# Side-chain replacements in a nanobody against a Flavobacterium NIPSNAP family protein

The target is a NIPSNAP family containing protein from Flavobacterium.

Target sequence: MITCHLKYVIDPYQLEVFEDYGKRWIKIVNRLGGQHHGYFMPSEGANNIAYALFSFPSFADYENYRKAMFSKDDKECVDAFKLAEDTRCIISYERTFLSPVFE

Starting nanobody, numbered sequentially along the chain: QVQLQESGGGLVQAGGSLRLSCAASGRTYLIDAMGWFRQAPGKEREFVAAVNLFGGSTYYADSVKGRFTISRDNAKNTVFLQMNSLKPEDTAVYYCAGSQMMPELRDVSKARYWGKGTQVTVSS

A model of the two together, with the target as the first chain:
Amino acid sequence: MITCHLKYVIDPYQLEVFEDYGKRWIKIVNRLGGQHHGYFMPSEGANNIAYALFSFPSFADYENYRKAMFSKDDKECVDAFKLAEDTRCIISYERTFLSPVFE
Amino acid sequence: QVQLQESGGGLVQAGGSLRLSCAASGRTYLIDAMGWFRQAPGKEREFVAAVNLFGGSTYYADSVKGRFTISRDNAKNTVFLQMNSLKPEDTAVYYCAGSQMMPELRDVSKARYWGKGTQVTVSS
């Protein structure tokens, strides 16, 4: 089991656009064989930092997901990438792979 | 690891155009951003352009804005640099770079993966 952690620096004037982006990726990740743990929007503190977490059974499964999400035939993925590209709601992000511990 | 392979360099006259390509291979899931740096003789390597592979956000050095366009084909793990209206001062070795984060690609000391470089020469 591997968990992908994303830290986003977002445009604070486009929080609703980024929330839509996150909802789309929750559905896409779950459809493509992952388990999404959610997007976490700014609440108290910095107004421009958000997080996301999702898991795959292995790096091999993540590699298959990565190939599928970049497919030009997957309209949901294409539309989600286009949303971020057209709006520039994501200023930057950091991706980290973690070993999860569950009870 | 990750290997980066540049192509498309060459000799071109001022005002001309050139298109560079960089293909990534190996463990490509270790990179989320790709871009280009350049180094002229006697100068430090400097940032040119970068693109986020997720979301497609692009960034350019001021000296190339409006003339250069970076693009990507994620299915092929490839980025392109379309260079238009070339000037003699664009003459340099152009290096493909890759990293996990876009901010790392804006600072030469933080880029994680490098290609071997391709020469671009712009004659007057």
């Amino acid at each position: 089991m591997i968990t992908c952690h994303l830290k986003y620096v977002i445009d604070p004037y486009q929080l609703e656009v980024f929330e839509d982006y996150g909802k789309r990726w929750i559905k896409i990740v779950n459809r493509l064989g992952g388990q999404h743990h959610g997007y976490f929007m700014p609440s108290e503190g910095a107004n421009n930092i958000a997080y996301a977490l999702f898991s795959f059974p292995s790096f091999a499964d993540y590699e298959n997901y990565r190939k599928a999400m970049f497919s030009k035939d997957d309209k949901e993925c294409v539309d989600a990438f286009k949303l971020a590209e057209d709006t520039r709601c994501i200023i930057s992000y950091e991706r980290t792979f973690l070993s999860p511990v569950f009870e | 690891q990750v290997q980066l392979q540049e192509s498309g360099g060459g000799l071109v006259q001022a005002g001309g155009s050139l298109r560079l390509s960089c293909a990534a291979s190996g463990r490509t899931y270790l990179i989320d951003a790709m871009g280009w740096f350049r180094q002229a003789p006697g100068k430090e390597r400097e940032f040119v352009a970068a693109v986020n592979l997720f979301g497609g956000s692009t960034y350019y050095a001021d000296s190339v804005k409006g003339r250069f366009t970076i693009s990507r084909d994620n299915a092929k793990n490839t980025v392109f640099l379309q260079m238009n209206s070339l000037k003699p001062e664009d003459t340099a070795v152009y290096y493909c770079a890759g990293s996990q984060m876009m901010p790392e690609l804006r600072d030469v000391s933080k880029a994680r993966y490098w290609g071997k470089g391709t020469q671009v020469t712009v004659s007057s």

All structures and outcomes here were predicted computationally and have not been tested by experiment.

## 1. T58E

The binder's T58, in CDR2, grazed target R88. Replacing it left predicted affinity about level, and the starting design remained the running best. Despite its complementary charge, the glutamate formed no lasting contact with the target.

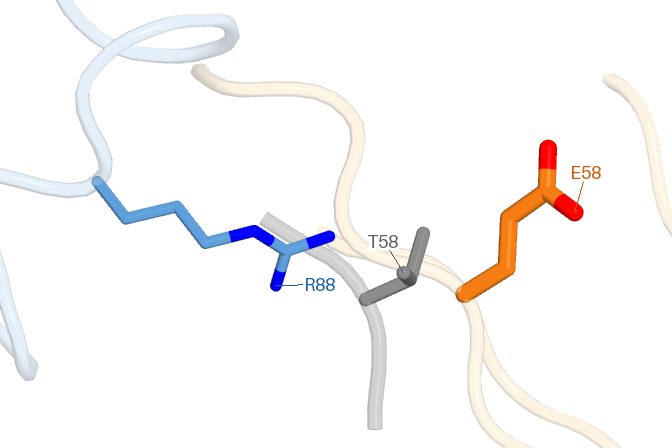
T58E near target R88, with the old side chain gray, the new one orange and target residues blue. These views use one predicted model apiece and draw its polar contacts as dashes; the text counts only contacts that most of the models share.

## 2. I31F and P103K

In the binder, I31 of CDR1 made a backbone hydrogen bond with target R66, and P103 of CDR3 brushed target S92. The pair was predicted to be harmless but was not kept. F31 preserved the bond, as suits a main-chain interaction, while K103 found no steady partner.

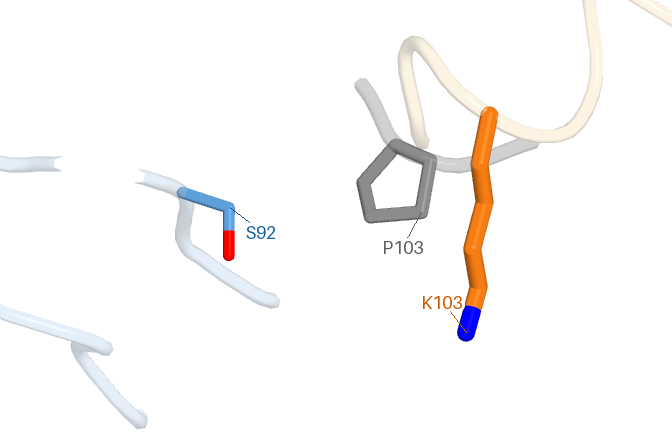
P103K beside target S92.

## 3. G55S and Y59F

Both replacements lay in CDR2, where G55 skimmed target F81, A84 and E85, and Y59 hydrogen-bonded to the backbone of target I91. The predicted effect was neutral, so the running best stood. S55 only grazed E85, and F59, lacking a hydroxyl, lost the bond, which was apparently dispensable here.

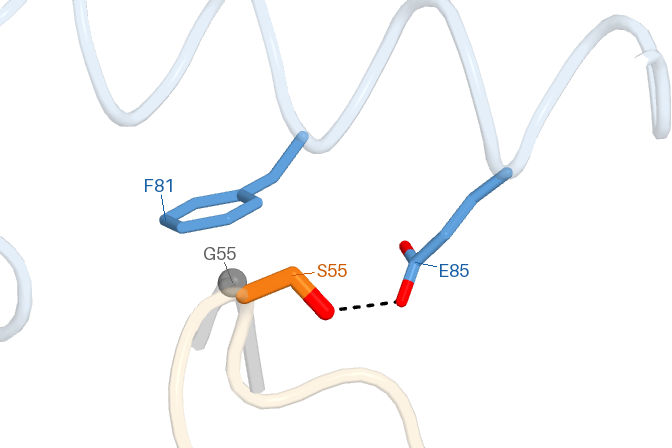
G55S near target F81 and E85, with the old binder laid onto the new pose.

## 4. G56N and M101R

The binder's G56 (CDR2) lightly touched target E85, and its M101 (CDR3) packed against target E94. Predicted affinity fell, and the design was dropped. It had no reliable pose, so contacts could not explain the loss or assign it to either replacement.

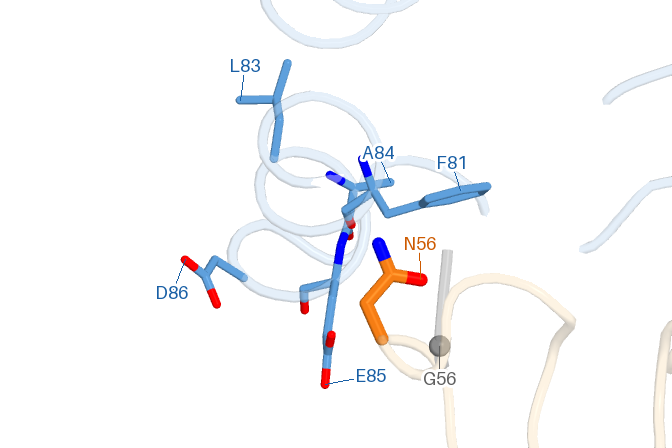
G56N near target F81, A84 and E85, with the variant laid onto the earlier pose.

## 5. T28F and M101F

T28, in CDR1, just reached target R66, while binder M101 rested on target E94. With two phenylalanines the score hardly moved, and neither was retained. F28 packed against target E63, and F101 shifted to target S92 and Y93, so the added aromatic surface found partners without evident benefit.

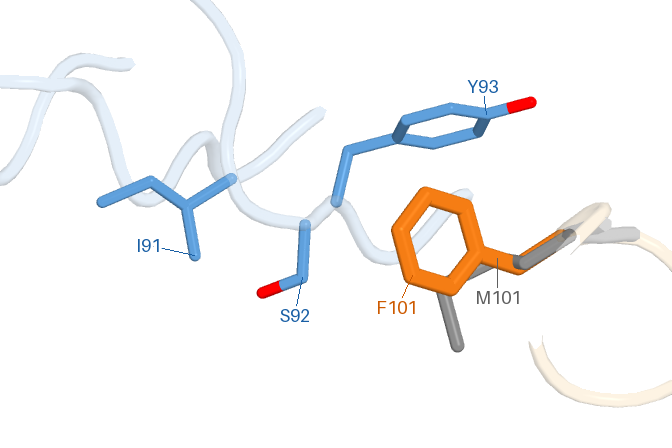
M101F by target I91, S92 and Y93, with the old binder laid onto the new pose.

## 6. Y29E and D32S

In CDR1, Y29 lay against the target's helical residues F59, Y62, E63 and R66. Binder D32 formed salt bridges with target R66 and R95, packed on Y93 and R95, and made a backbone hydrogen bond with Y93. The replacements were predicted to be harmful and were discarded. No dependable pose emerged, but removing both an aromatic ring and a charge that paired with two arginines was a plausible cause.

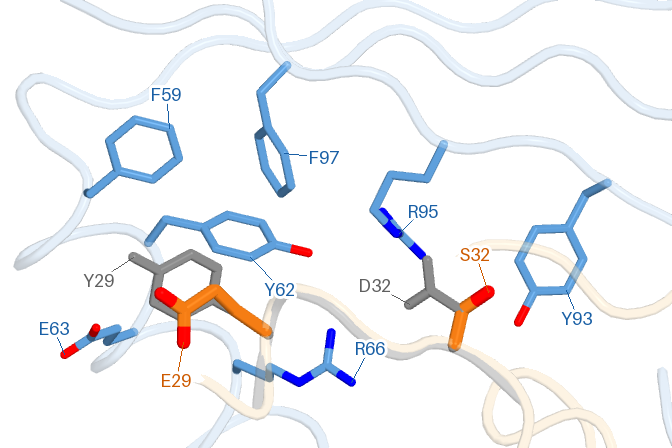
Y29E and D32S by target F59, Y62, R66 and R95, with the variant laid onto the earlier pose.

## 7. P103K and R112K

Within CDR3, P103 brushed target S92, and R112 had no regular target contact. Predicted affinity rose, making this design the running best. Neither lysine held a steady contact, so the interface offered no explanation. P103K had brought no gain alongside I31F, but neither lysine was tried alone.

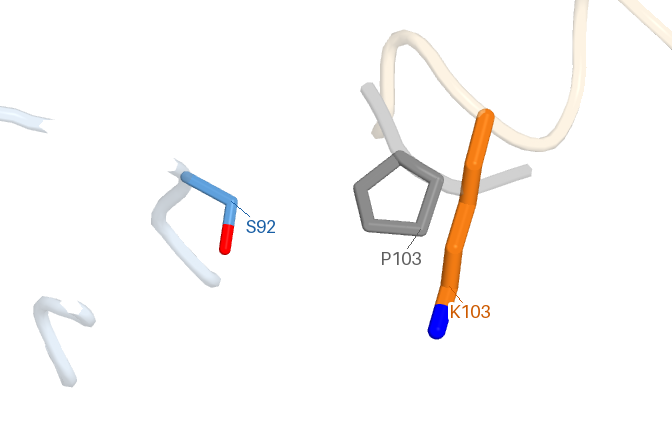
P103K next to target S92.

## 8. Q100Y

The binder's Q100, in CDR3, hydrogen-bonded to the backbone of target R95. The tyrosine design was inferior by the score and was set aside. Y100 kept the bond and added packing on target R95 and F97, so the contacts did not account for the decline. The rigid ring may have fitted awkwardly against this strand.

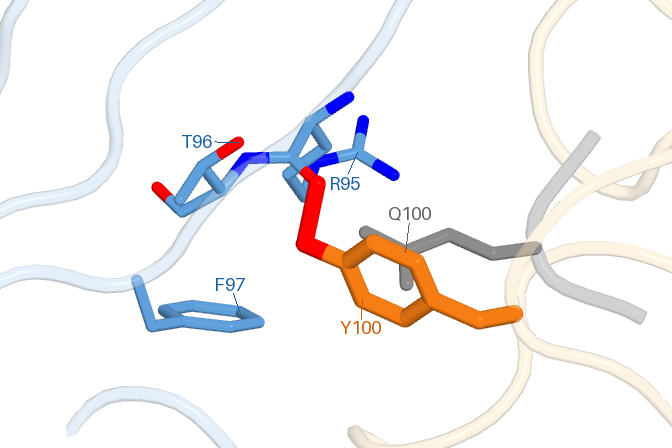
Q100Y against target R95, T96 and F97.

## 9. G55D

The binder's G55 made only glancing contact with target F81 and E85. The predicted effect was strongly positive, and D55 joined the two lysines in the running best. It made a backbone hydrogen bond with target R88. Elsewhere, binder D32 gained a hydrogen bond to target Y93, and framework D73 a salt bridge with target K72. The replacement may have settled CDR2 against the R88 loop and improved the wider fit, which serine, tried with Y59F, had apparently not done.

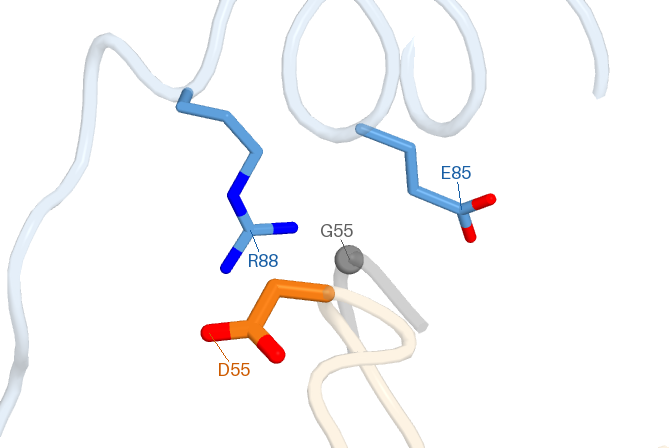
G55D near target E85 and R88.

## 10. N52Y and F54L

In CDR2, N52 packed on target Y93, and F54 sat among target R66, M69, F70, F81, Y93 and R95. Predicted affinity fell sharply, leaving the running best unchanged. Without a trustworthy pose the cause was uncertain: tyrosine may have crowded Y93, or leucine may have filled the hydrophobic patch poorly.

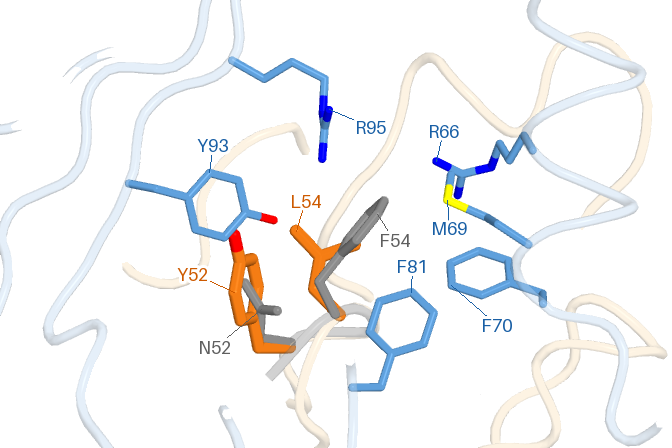
F54L and N52Y by target M69, F70, F81 and Y93, with the variant laid onto the earlier pose.

## 11. T28S and N52R

The binder's T28 now made a backbone hydrogen bond with target R66, and its N52 lay on target Y93. This design was far inferior by the score and was not kept. R52 packed on target S92 and Y93 and bonded to the I91 backbone, while binder S57 gained a bond to target R88. However, S28 only grazed R66, and binder D32 lost its bond to Y93. Both designs that enlarged residue 52 fared badly, suggesting limited room, although each carried a second replacement.

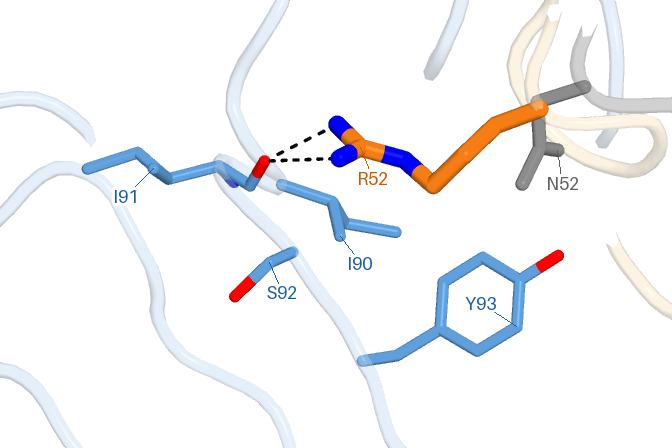
N52R along target I90, I91, S92 and Y93.

## 12. Y29K and S57A

The binder's Y29 covered target F59, Y62, E63 and F97, while its S57, in CDR2, brushed target R88. The predicted effect was strongly negative, and both replacements were rejected. K29 still touched F59, Y62 and E63 but lost F97, and A57 still skimmed R88. Binder K29 and T28 each gained a hydrogen bond with E63, the former involving backbone. These probably could not make up for a ring lying among aromatic neighbours, though S57A may have contributed.

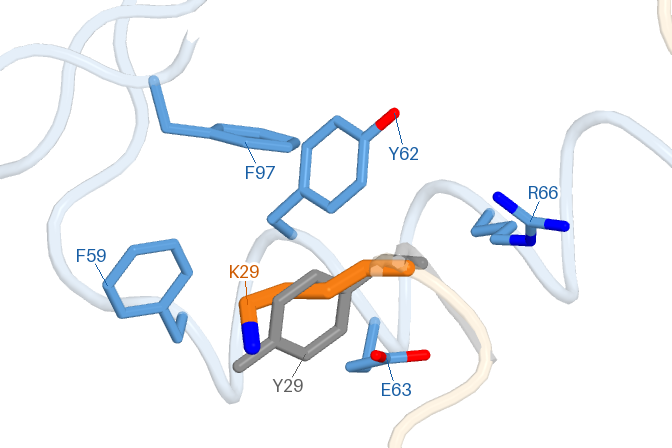
Y29K among target F59, Y62, E63, R66 and F97.

## 13. Q100L

Binder Q100 still bonded to the backbone of target R95. Leucine was predicted to be helpful and entered the running best. L100 traded that bond for packing on R95. In CDR1, T28 gained hydrogen bonds to target E63 and R66, and Y29 a backbone bond with E63, while R66 lost its salt bridge with binder D32 and its contact with binder F54. A moderately sized nonpolar group probably suited the arginine's hydrocarbon stem better than glutamine or the bulkier tyrosine.

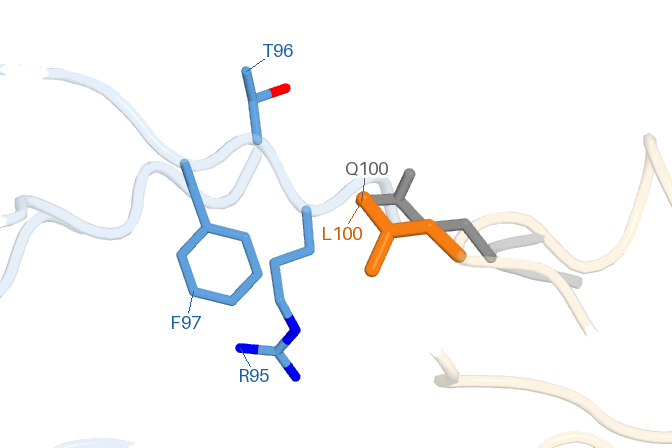
Q100L against target R95, T96 and F97.

## 14. Y29F and F54I

Binder Y29 packed on target F59, Y62, E63 and F97, with a backbone bond to E63. Binder F54 contacted target M69, F70, F81, Y93 and R95. Predicted affinity held steady, and the running best stayed. F29 kept its packing on the helix, exchanging F97 for R66 and moving its backbone bond there too. I54 retained only F70, F81 and Y93. Binder D32 regained its R66 salt bridge as T28 lost its bonds. Neither the hydroxyl at 29 nor the ring at 54 seemed essential.

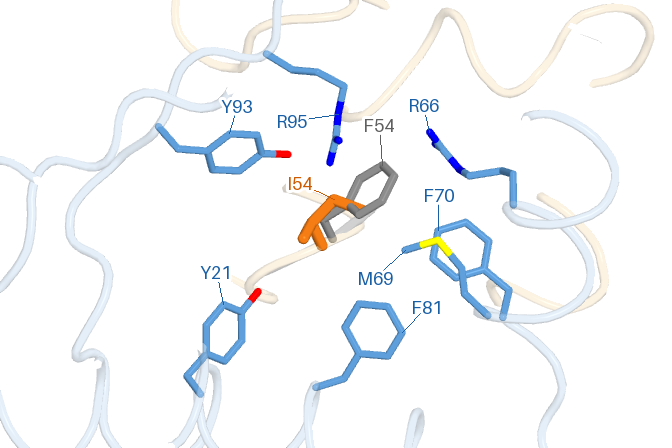
F54I among target M69, F70, F81, Y93 and R95.

## 15. F54I and D55I

Binder F54 occupied the patch around target M69, F70, F81 and Y93, and binder D55 made its backbone bond with target R88. Predicted affinity rose, and both isoleucines passed into the running best. I54 packed on F70, F81 and Y93, while I55 preserved the R88 bond and added packing on target I90 and Y93. Binder L100 reached target F97, and D32 recovered its R66 salt bridge, while T28 and Y29 lost their hydrogen bonds. The extra nonpolar contact at 55 was a plausible source of the gain, though it was not isolated. The charge of D55 was evidently unnecessary.

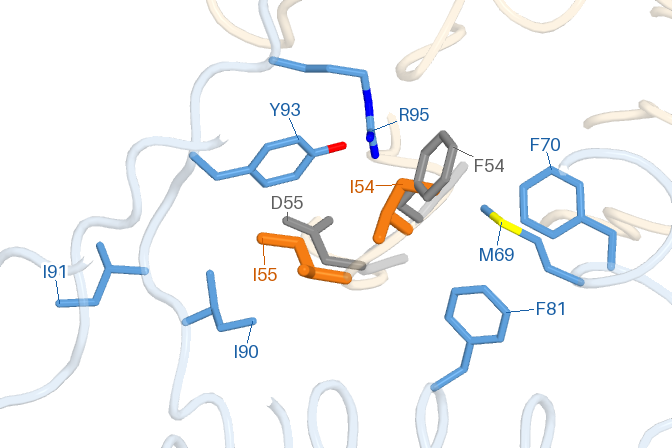
F54I and D55I against target F70, F81, I90 and Y93.

## 16. K103R

The binder's K103 lightly touched target E94. Arginine made no appreciable difference to the score and was not adopted. R103 formed a salt bridge with E94, perhaps too exposed to water to add much.

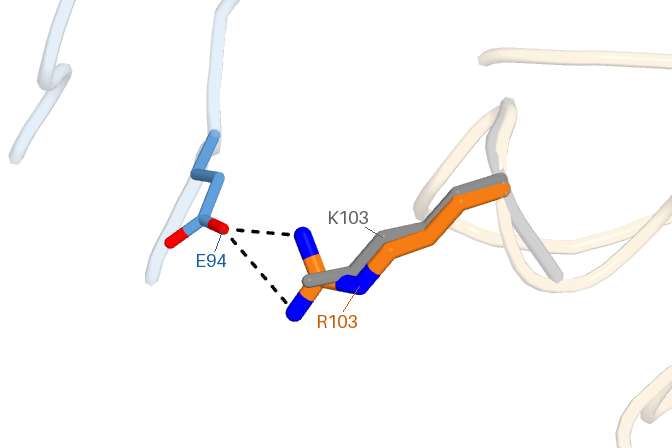
K103R beside target E94.

## The final design and the target's preferences

Design 15 was the best overall, carrying F54I, G55I, Q100L, P103K and R112K. Its predicted affinity was far above that of the start, and its modelled interface was reliable.

Final sequence: QVQLQESGGGLVQAGGSLRLSCAASGRTYLIDAMGWFRQAPGKEREFVAAVNLIIGSTYYADSVKGRFTISRDNAKNTVFLQMNSLKPEDTAVYYCAGSLMMKELRDVSKAKYWGKGTQVTVSS

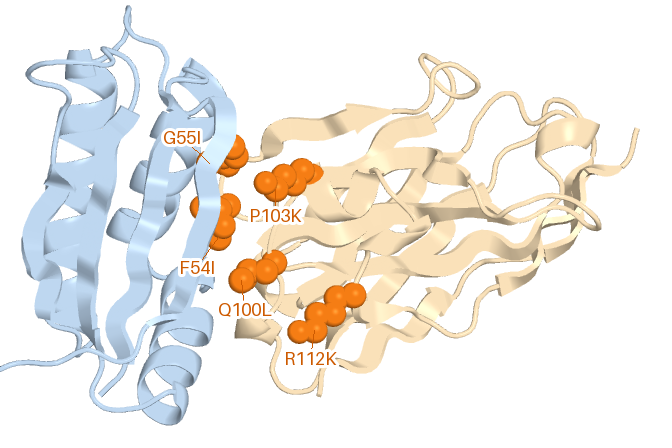
The final complex, with the target pale blue, the binder pale orange and side chains that differ from the start as orange spheres.

The predictions favor an aromatic ring at binder position 29, against the target helix bearing F59 and Y62. They also favor keeping binder D32 between target R66 and R95, and the compact binder N52 on target Y93, although these positions were only changed in pairs. Binder positions 54 and 55 suit hydrophobic side chains, here isoleucines, covering target F70, F81, I90 and Y93, with a backbone bond from 55 to R88. At binder position 100, leucine is preferred against target R95 and F97.

The predictions argue against tyrosine at binder position 100 and, less directly, against charge at 29, bulk at 52 and the G56N and M101R pair. Extra contacts at the margins, such as the salt bridge to target E94, brought no predicted reward.